# Antibody Fv substitutions against an SCP2 domain-containing protein

Target, an SCP2 domain-containing protein from Methanomassiliicoccales: MTVRPQLEDTIAKFHKKVEKDAELKKELQGVTKKVNINLCTETYCFTLKDAKVEGFTEGLYDTSDIVIESDCQTVADLYSGKMKVMKAWALRKIRLKGSLEDVMKLRKFF

Starting Fv: VH: QVQLTESGPGLVAPSQSLSITCTVSGFKVTRRNVHWVRQPPGKGLEWLVVITPKGGTYYNSALKSRLSISKDNSKSQVFLKMNSLQTDDTAMYYCARNNHFDYWGQGTTLTVSS VL: DIELTQSPATLSVTPGDSVSLSCRASQSISTALHWYQQKSHESPRLLIKYADTLQSGIPSRFSGSGSGTDFTLSINSVETEDFGMYFCQQSYQPPFTFGGGTKLEIK

In silico complex, binder last:
């Protein structure tokens, strides 16, 4: 079970949200952050730059500002519908690693 | 340039163990998955195992009891070990990068014969 | 395990013909389907990733389509260098299985 379609959908929804929310767009202007995603057998990275997700691809950057992490059991539970994404965030089964400021900014995508 | 190169023993007797090495360049094994895939002569492709950037391992369940994968990040090497070899383990063995296998090694032939 | 069924097993064509190769999955795999070409005595070569995305360096006469369970690789105006084996592979979930292959041969 792959999470790539869900990640792509989340990125698309984020871009639509920024298009409609001038305050969010303004808040993210001038912001550049590298993100690594490590989810069981799947690794992805992208750059958030000026309120746009760029360069989404398989693999990891050597260093990143933010790491999104989860284990195989949580990924399986999310995919099967046994657990919702918001519950996994609340139970800390999806972890964000990075500075407090960066983690707080990323959580606004959800 | 991204390159993967397999090396192994070539000929091995039945019941012995295989040890083959995938040496990579142009990317770090701490950043991308590396897989092992085999192809018996004249046949199709069989996925064996993956090792992830953080060292997680996932095996083809049919072969799991005989397979082991590991890596040395500093040497850019991934190792496949297979125990209890039989003649039907005769195949070309490839390593490949990512989950959509965008780069493959040239392969190394294993022949299991008396 | 997710089974990938490729058809036809063999496809005989004249250079210049346009062809389509089929890959059917035993369950939905979304768009996590990739296509490879393998010529005699060579390693497989990635052609199409994620159902429809052309790999860098692959000629534009190759294209892919589909999602879910039914996927197609198309070759517009086959060239002599295109003859060989074609495999599909899924990355939806382990084990990351391959189809049995389609042989493209000269008529």
């Amino acid at each position: 079970m792959t999470v790539r379609p869900q990640l792509e959908d989340t990125i698309a929804k984020f871009h639509k949200k920024v298009e409609k929310d001038a305050e969010l767009k303004k808040e993210l202007q001038g912001v550049t952050k590298k993100v690594n995603i490590n989810l069981c057998t799947e690794t992805y990275c992208f750059t958030l730059k000026d309120a746009k997700v760029e360069g989404f691809t398989e693999g990891l950057y050597d260093t990143s500002d933010i790491v999104i992490e989860s284990d195989c059991q949580t990924v399986a539970d999310l995919y099967s519908g046994k657990m919702k994404v918001m519950k996994a965030w609340a139970l800390r089964k999806i972890r964000l690693k990075g500075s407090l400021e960066d983690v707080m900014k990323l959580r606004k995508f959800f | 340039q991204v390159q993967l190169t397999e090396s192994g023993p070539g000929l091995v007797a039945p019941s012995q163990s295989l040890s083959i090495t995938c040496t990579v360049s142009g990317f770090k094994v701490t950043r991308r998955n590396v897989h092992w895939v085999r192809q018996p002569p004249g046949k199709g492709l069989e996925w064996l195992v993956v090792i992830t950037p953080k060292g997680g391992t996932y095996y083809n369940s049919a072969l799991k009891s005989r397979l082991s994968i590991s890596k040395d990040n500093s040497k850019s090497q991934v190792f496949l070990k297979m125990n209890s070899l039989q003649t039907d383990d005769t195949a070309m063995y490839y390593c490949a990068r990512n989950n959509h296998f965008d780069y493959w090694g040239q392969g190394t032939t294993l022949t299991v014969s008396s | 395990d997710i089974e990938l069924t490729q058809s036809p097993a063999t496809l005989s064509v004249t250079p210049g013909d346009s062809v389509s190769l089929s890959c059917r999955a035993s369950q939905s795999i979304s768009t996590a389907l990739h296509w490879y070409q393998q010529k005699s005595h060579e390693s497989p070569r990635l052609l199409i990733k994620y159902a429809d995305t052309l790999q860098s360096g692959i000629p534009s006469r190759f294209s892919g389509s589909g999602s879910g369970t039914d996927f197609t690789l198309s070759i517009n105006s086959v060239e002599t260098e295109d003859f060989g084996m074609y495999f599909c592979q899924q990355s939806y979930q382990p084990p990351f299985t391959f189809g049995g292959g389609t042989k493209l041969e000269i008529k």

The site consisted mainly of target loops: the N-terminus, the turn at Cys40 and Thr41, and the stretch from Thr57 to Asp62. All structures and binding outcomes here were computed, not measured. Binder residues are marked VH or VL and numbered sequentially along each chain; unmarked residues are the target's.

## CDR-H1, CDR-H3 and CDR-L3

Round 1 introduced VH K28R + VH N99Y. VH Lys28 had formed a salt bridge with Asp62, and VH Asn99 hydrogen bonds with Glu58 and the Thr41 backbone. The variant was predicted to bind far more weakly and was dropped. No reliable complex emerged; a ring may not fit between the two target loops.

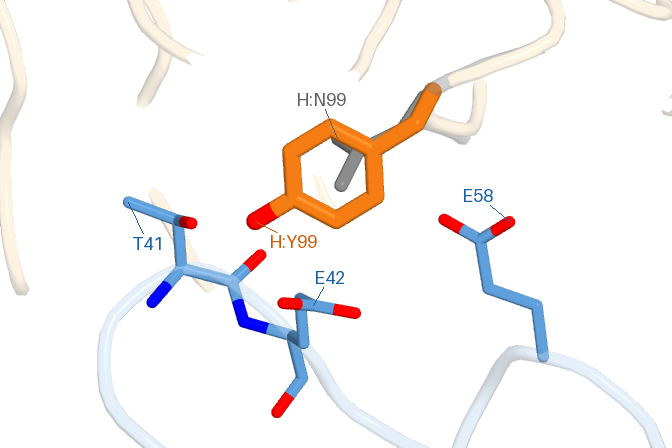
VH N99Y overlaid on the earlier pose near Thr41, Glu42 and Glu58, with the old side chain gray, the new one orange and target residues blue. Only one of the repeated predictions is pictured each time, with dashes for its possible hydrogen bonds; the discussion ignores those that don't recur across predictions.

Round 2 tested VH R31K + VL Y92S. VH Arg31 had lain along Leu60 to Asp62, forming hydrogen bonds and a salt bridge, while VL Tyr92 touched Met1, Thr2 and Tyr79. The modelled interface deteriorated sharply, so the starting design stood. With no dependable pose, the two effects could not be separated.

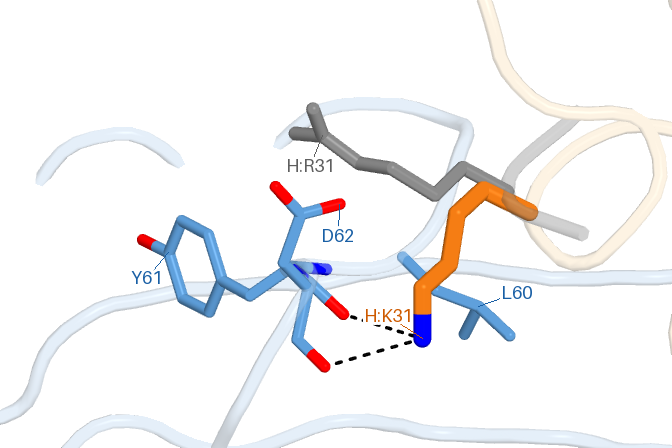
VH R31K beside Leu60, Tyr61 and Asp62.

In round 3, VH H100S + VL Q93E replaced a histidine hydrogen-bonded to Glu58 and a glutamine grazing Met1. The pair was computed to be favorable and was kept. VH Ser100 bonded to Glu58 through both backbone and side chain, suggesting that a small donor let the carboxylate approach more closely. VL Glu93 remained peripheral.

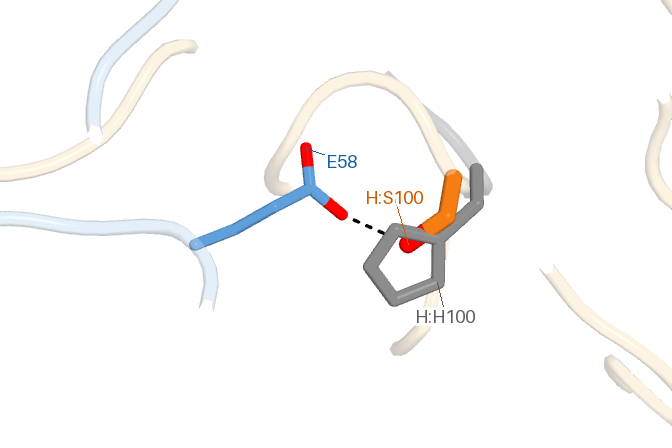
VH H100S beside Glu58.

## CDR-H2 and CDR-L2

Round 4 combined VH K54N + VL Y50F. VH Lys54 had paired with Glu69; VL Tyr50 had rested on Arg4 and Glu58, hydrogen-bonding to the latter. Predicted to bind more tightly, this became the best design so far. VH Asn54 bonded to Asn38, and VL Phe50 retained both packing contacts, so the ring apparently mattered more than its hydroxyl.

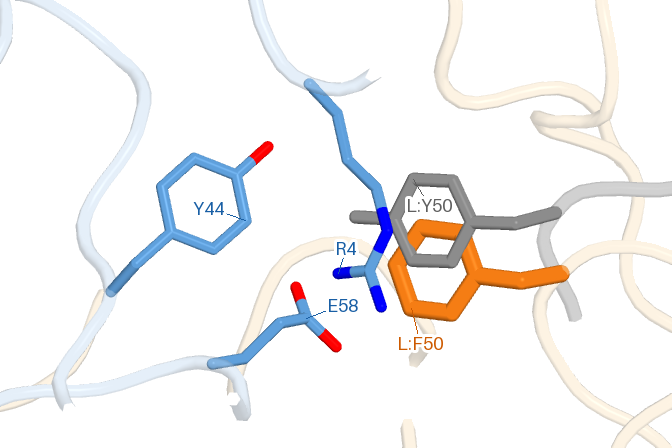
VL Y50F among Arg4, Tyr44 and Glu58.

VH K28G + VH Y58K followed in round 5, removing a lysine that touched Asp62 and a tyrosine lying against Cys40 and Thr41. The modelled interface improved, and both were retained. VH Gly28 made no lasting contact, VH Lys58 touched Thr41, and VH Thr52 now met Cys40. Losing the ring may have let CDR-H2 settle closer.

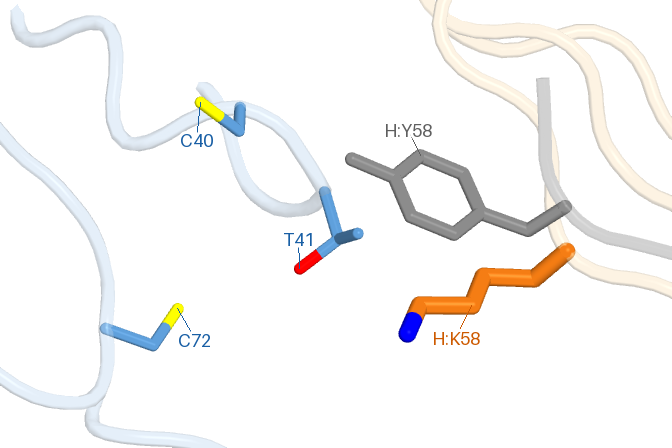
VH Y58K near Cys40, Thr41 and Cys72.

Round 6 made VH T52K + VL Y92V, at the threonine contacting Cys40 and the tyrosine covering Met1 and Thr2. This variant, expected to be a much weaker binder, was discarded. VH Lys52 bonded to the Cys40 backbone, while VL Val92 touched Tyr79 and bonded to Met1 instead of Thr2. Both close fits may have been disturbed.

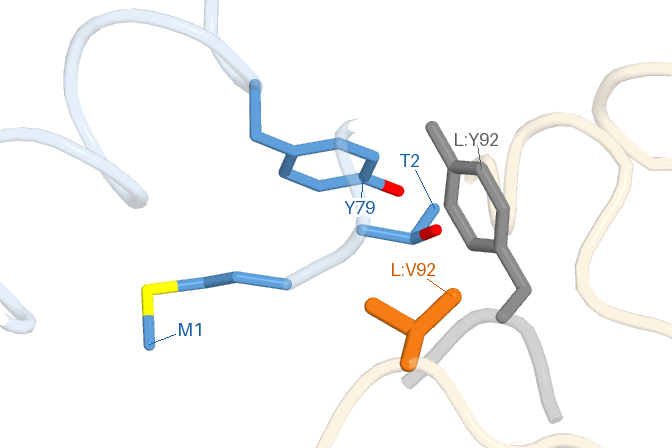
VL Y92V near Met1, Thr2 and Tyr79.

Round 7, VH N54K + VL F50Y, reversed round 4. By then VH Asn54 only brushed Asn38, and VL Phe50 lay against Arg4 and Glu58. The reversal was computed to be unfavorable and was not kept, although the Glu69 salt bridge and Glu58 hydrogen bond returned. Such bonds may not have repaid the cost of displacing water.

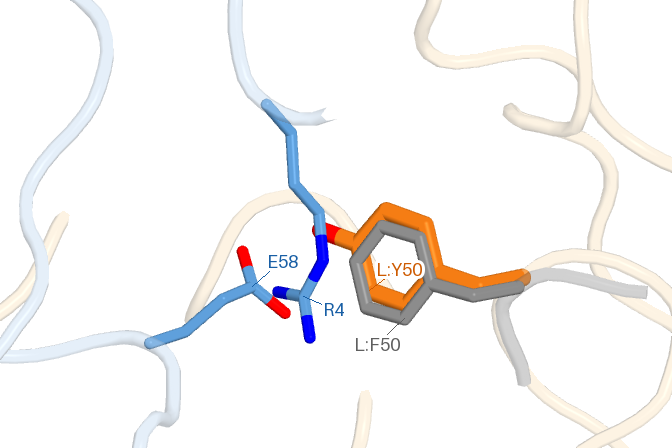
VL F50Y beside Arg4 and Glu58.

## Around Glu58 and the Cys40 turn

In round 8, VH N98D + VL S91T altered an asparagine resting on Glu58 and a serine at the edge of Thr2. The pair was predicted to be highly damaging and was rejected. VH Asp98 placed a negative charge beside Glu58, making repulsion the likely cause. VL Thr91 stayed marginal, and packing on Cys40 and Thr2 was lost elsewhere.

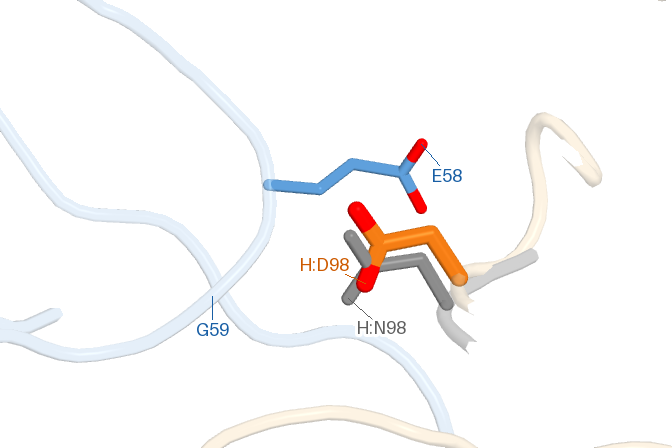
VH N98D beside Glu58 and Gly59.

Round 9 applied VH S100E + VL F50Y to the serine bonded to Glu58 and the ring packed against it. Predicted binding was far weaker, and neither was adopted. No credible pose was found. Since VL Tyr50 had allowed one before, the added carboxylate facing Glu58 was the likelier problem.

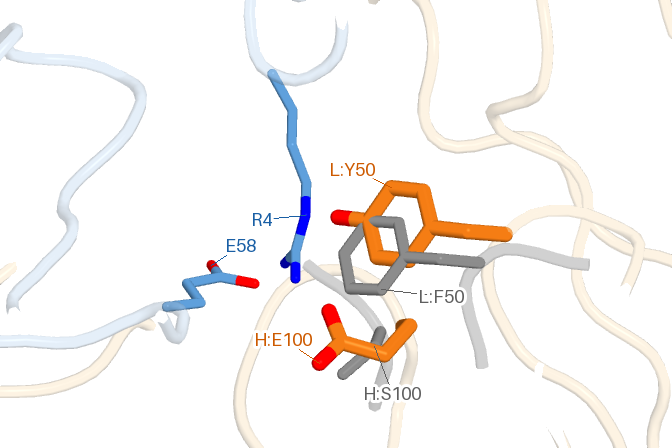
VL F50Y and VH S100E near Arg4 and Glu58.

Round 10 examined VH P53N + VL F50L. The proline had sat against Thr43 and Leu60, and the phenylalanine against Arg4 and Glu58. The modelled interface deteriorated severely, and the variant was set aside. Its placement was uncertain, but it had given up both a rigid nonpolar contact and a flat aromatic one.

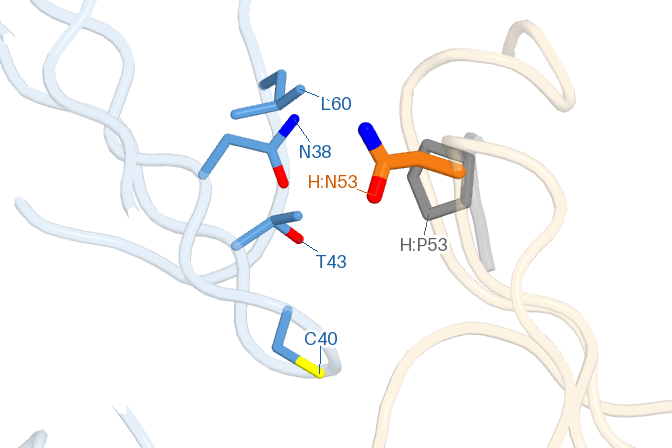
VH P53N among Asn38, Cys40, Thr43 and Leu60.

Round 11 paired VH K58Y + VL F50Q, changing the lysine on Thr41 and that same phenylalanine. Expected to be a weaker binder, it was not pursued. VH Tyr58 reached Thr41 and Cys72, but VH Thr52 left Cys40, mirroring round 5. VL Gln50 touched only Arg4, consistent with a ring covering Glu58 better.

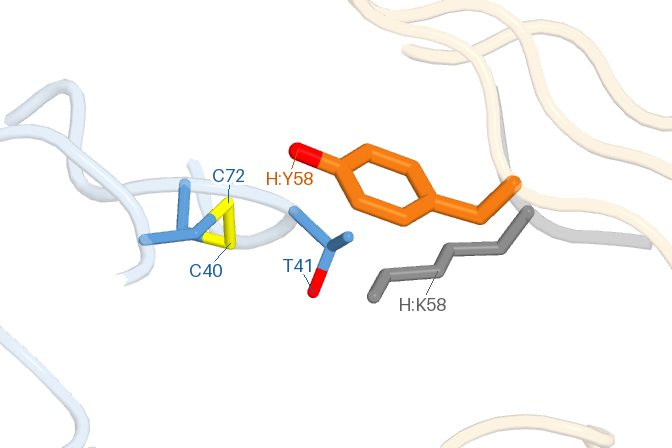
VH K58Y near Cys40, Thr41 and Cys72.

In round 12, VH T52W + VH S100F put aromatics in place of the small residues contacting Cys40 and Glu58. They were computed to be strongly unfavorable and were dropped. No trustworthy complex formed, plausibly because of crowding and the lost serine hydroxyl.

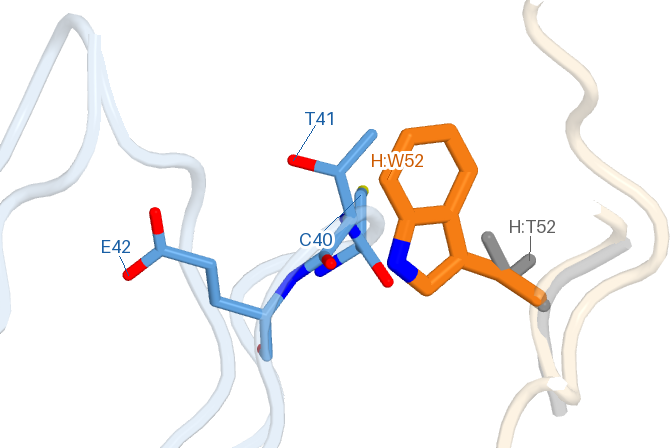
VH T52W overlaid on the earlier pose near Cys40, Thr41 and Glu42.

## The Leu60 loop and the target N-terminus

Round 13 introduced VH R32H + VL Y92N. VH Arg32 had touched Gly59 and bonded to the Glu58 backbone; VL Tyr92 had packed on Met1 and Thr2. The variant was predicted to bind more tightly and became the best design so far. VH His32 kept the Gly59 contact and VL Asn92 the backbone bond to Thr2. Contacts were only lost, so they did not explain the gain.

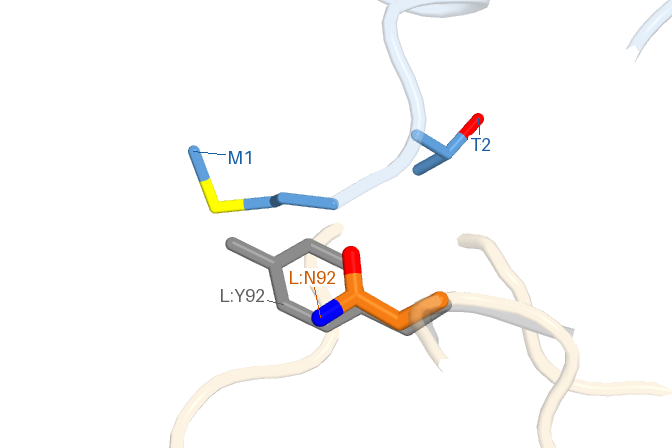
VL Y92N beside Met1 and Thr2.

Round 14 tested VH R31H + VL S91H, at the arginine spanning Leu60 and Asp62 and the serine skimming Thr2. The outcome was a much weaker predicted binder, which was rejected. VH His31 preserved the packing but lost the bond to the Asp62 backbone, perhaps for lack of reach. VL His91 added little, and contacts with Thr41 and Glu58 were lost elsewhere.

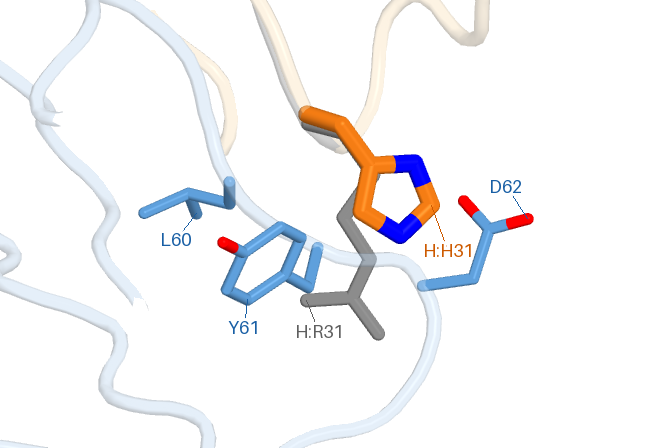
VH R31H beside Leu60, Tyr61 and Asp62.

In round 15, VH N99L + VL N92S replaced the asparagine bridging Thr41 and Glu58 and the one bonded to Thr2. The pair was predicted to be severely damaging and was discarded. As in round 1, the pose was unresolved, suggesting a need for the VH Asn99 amide, though VL Ser92 had also appeared in the unresolved round 2 variant.

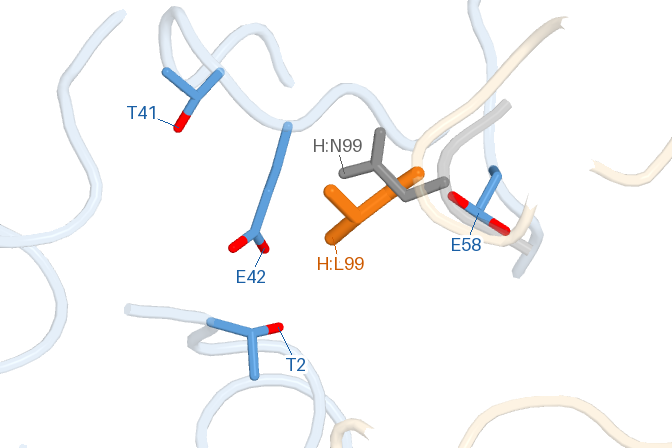
VH N99L among Thr2, Thr41, Glu42 and Glu58.

Round 16 made VL K49N + VL E93F, at a framework lysine barely reaching Thr57 and a glutamate barely reaching Met1. The modelled interface deteriorated, and both were left out. VL Phe93 packed on Met1 and VL Asn92 gained hydrogen bonds, but VH Thr52 shifted from Cys40 to Thr41, which may have outweighed those additions.

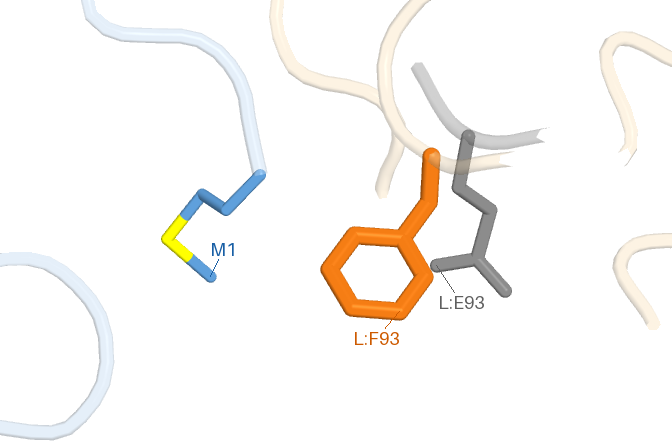
VL E93F beside Met1.

## The resulting interface

The best design overall came from round 13: VH: QVQLTESGPGLVAPSQSLSITCTVSGFGVTRHNVHWVRQPPGKGLEWLVVITPNGGTKYNSALKSRLSISKDNSKSQVFLKMNSLQTDDTAMYYCARNNSFDYWGQGTTLTVSS VL: DIELTQSPATLSVTPGDSVSLSCRASQSISTALHWYQQKSHESPRLLIKFADTLQSGIPSRFSGSGSGTDFTLSINSVETEDFGMYFCQQSNEPPFTFGGGTKLEIK

It carried VH K28G + R32H + K54N + Y58K + H100S and VL Y50F + Y92N + Q93E. Its pose was confidently modelled, and it was predicted to bind far more tightly than the starting Fv.

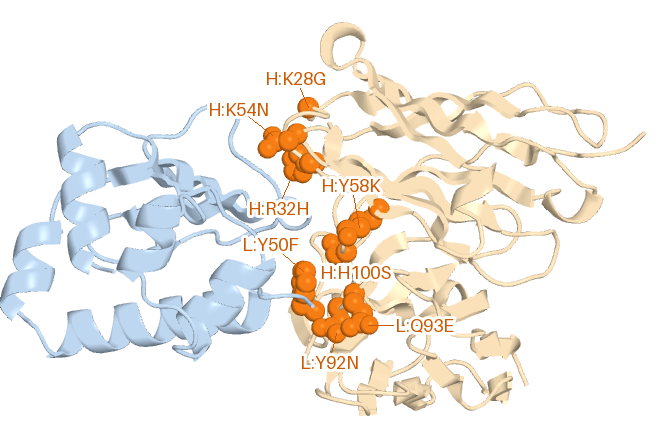
The final complex, with the target pale blue, the binder pale orange and side chains differing from the start as orange spheres.

Because substitutions came in pairs, single-position preferences remained inferences. The predictions favored surrounding Glu58 with small, neutral polar residues (VH Asn98, Asn99 and Ser100) and the ring of VL Phe50, which also covered Arg4. At the Cys40 turn they favored compact VH Thr52, lysine over tyrosine at VH 58, and hydrogen bonds from VH Asn33 and Asn99 to the Thr41 backbone. Elsewhere they favored nonpolar VH Pro53 on Thr43 and Leu60, long VH Arg31 along Leu60 and Asp62, VH His32 on Gly59, and VL Asn92 pairing with the Thr2 backbone.

They disfavored acidic residues beside Glu58, large side chains at VH 52, hydrophobic ones at VH 99 and 100, and loss of the ring at VL 50. Neither a salt bridge to Glu69 nor extra packing on Met1 was enough to improve predicted binding.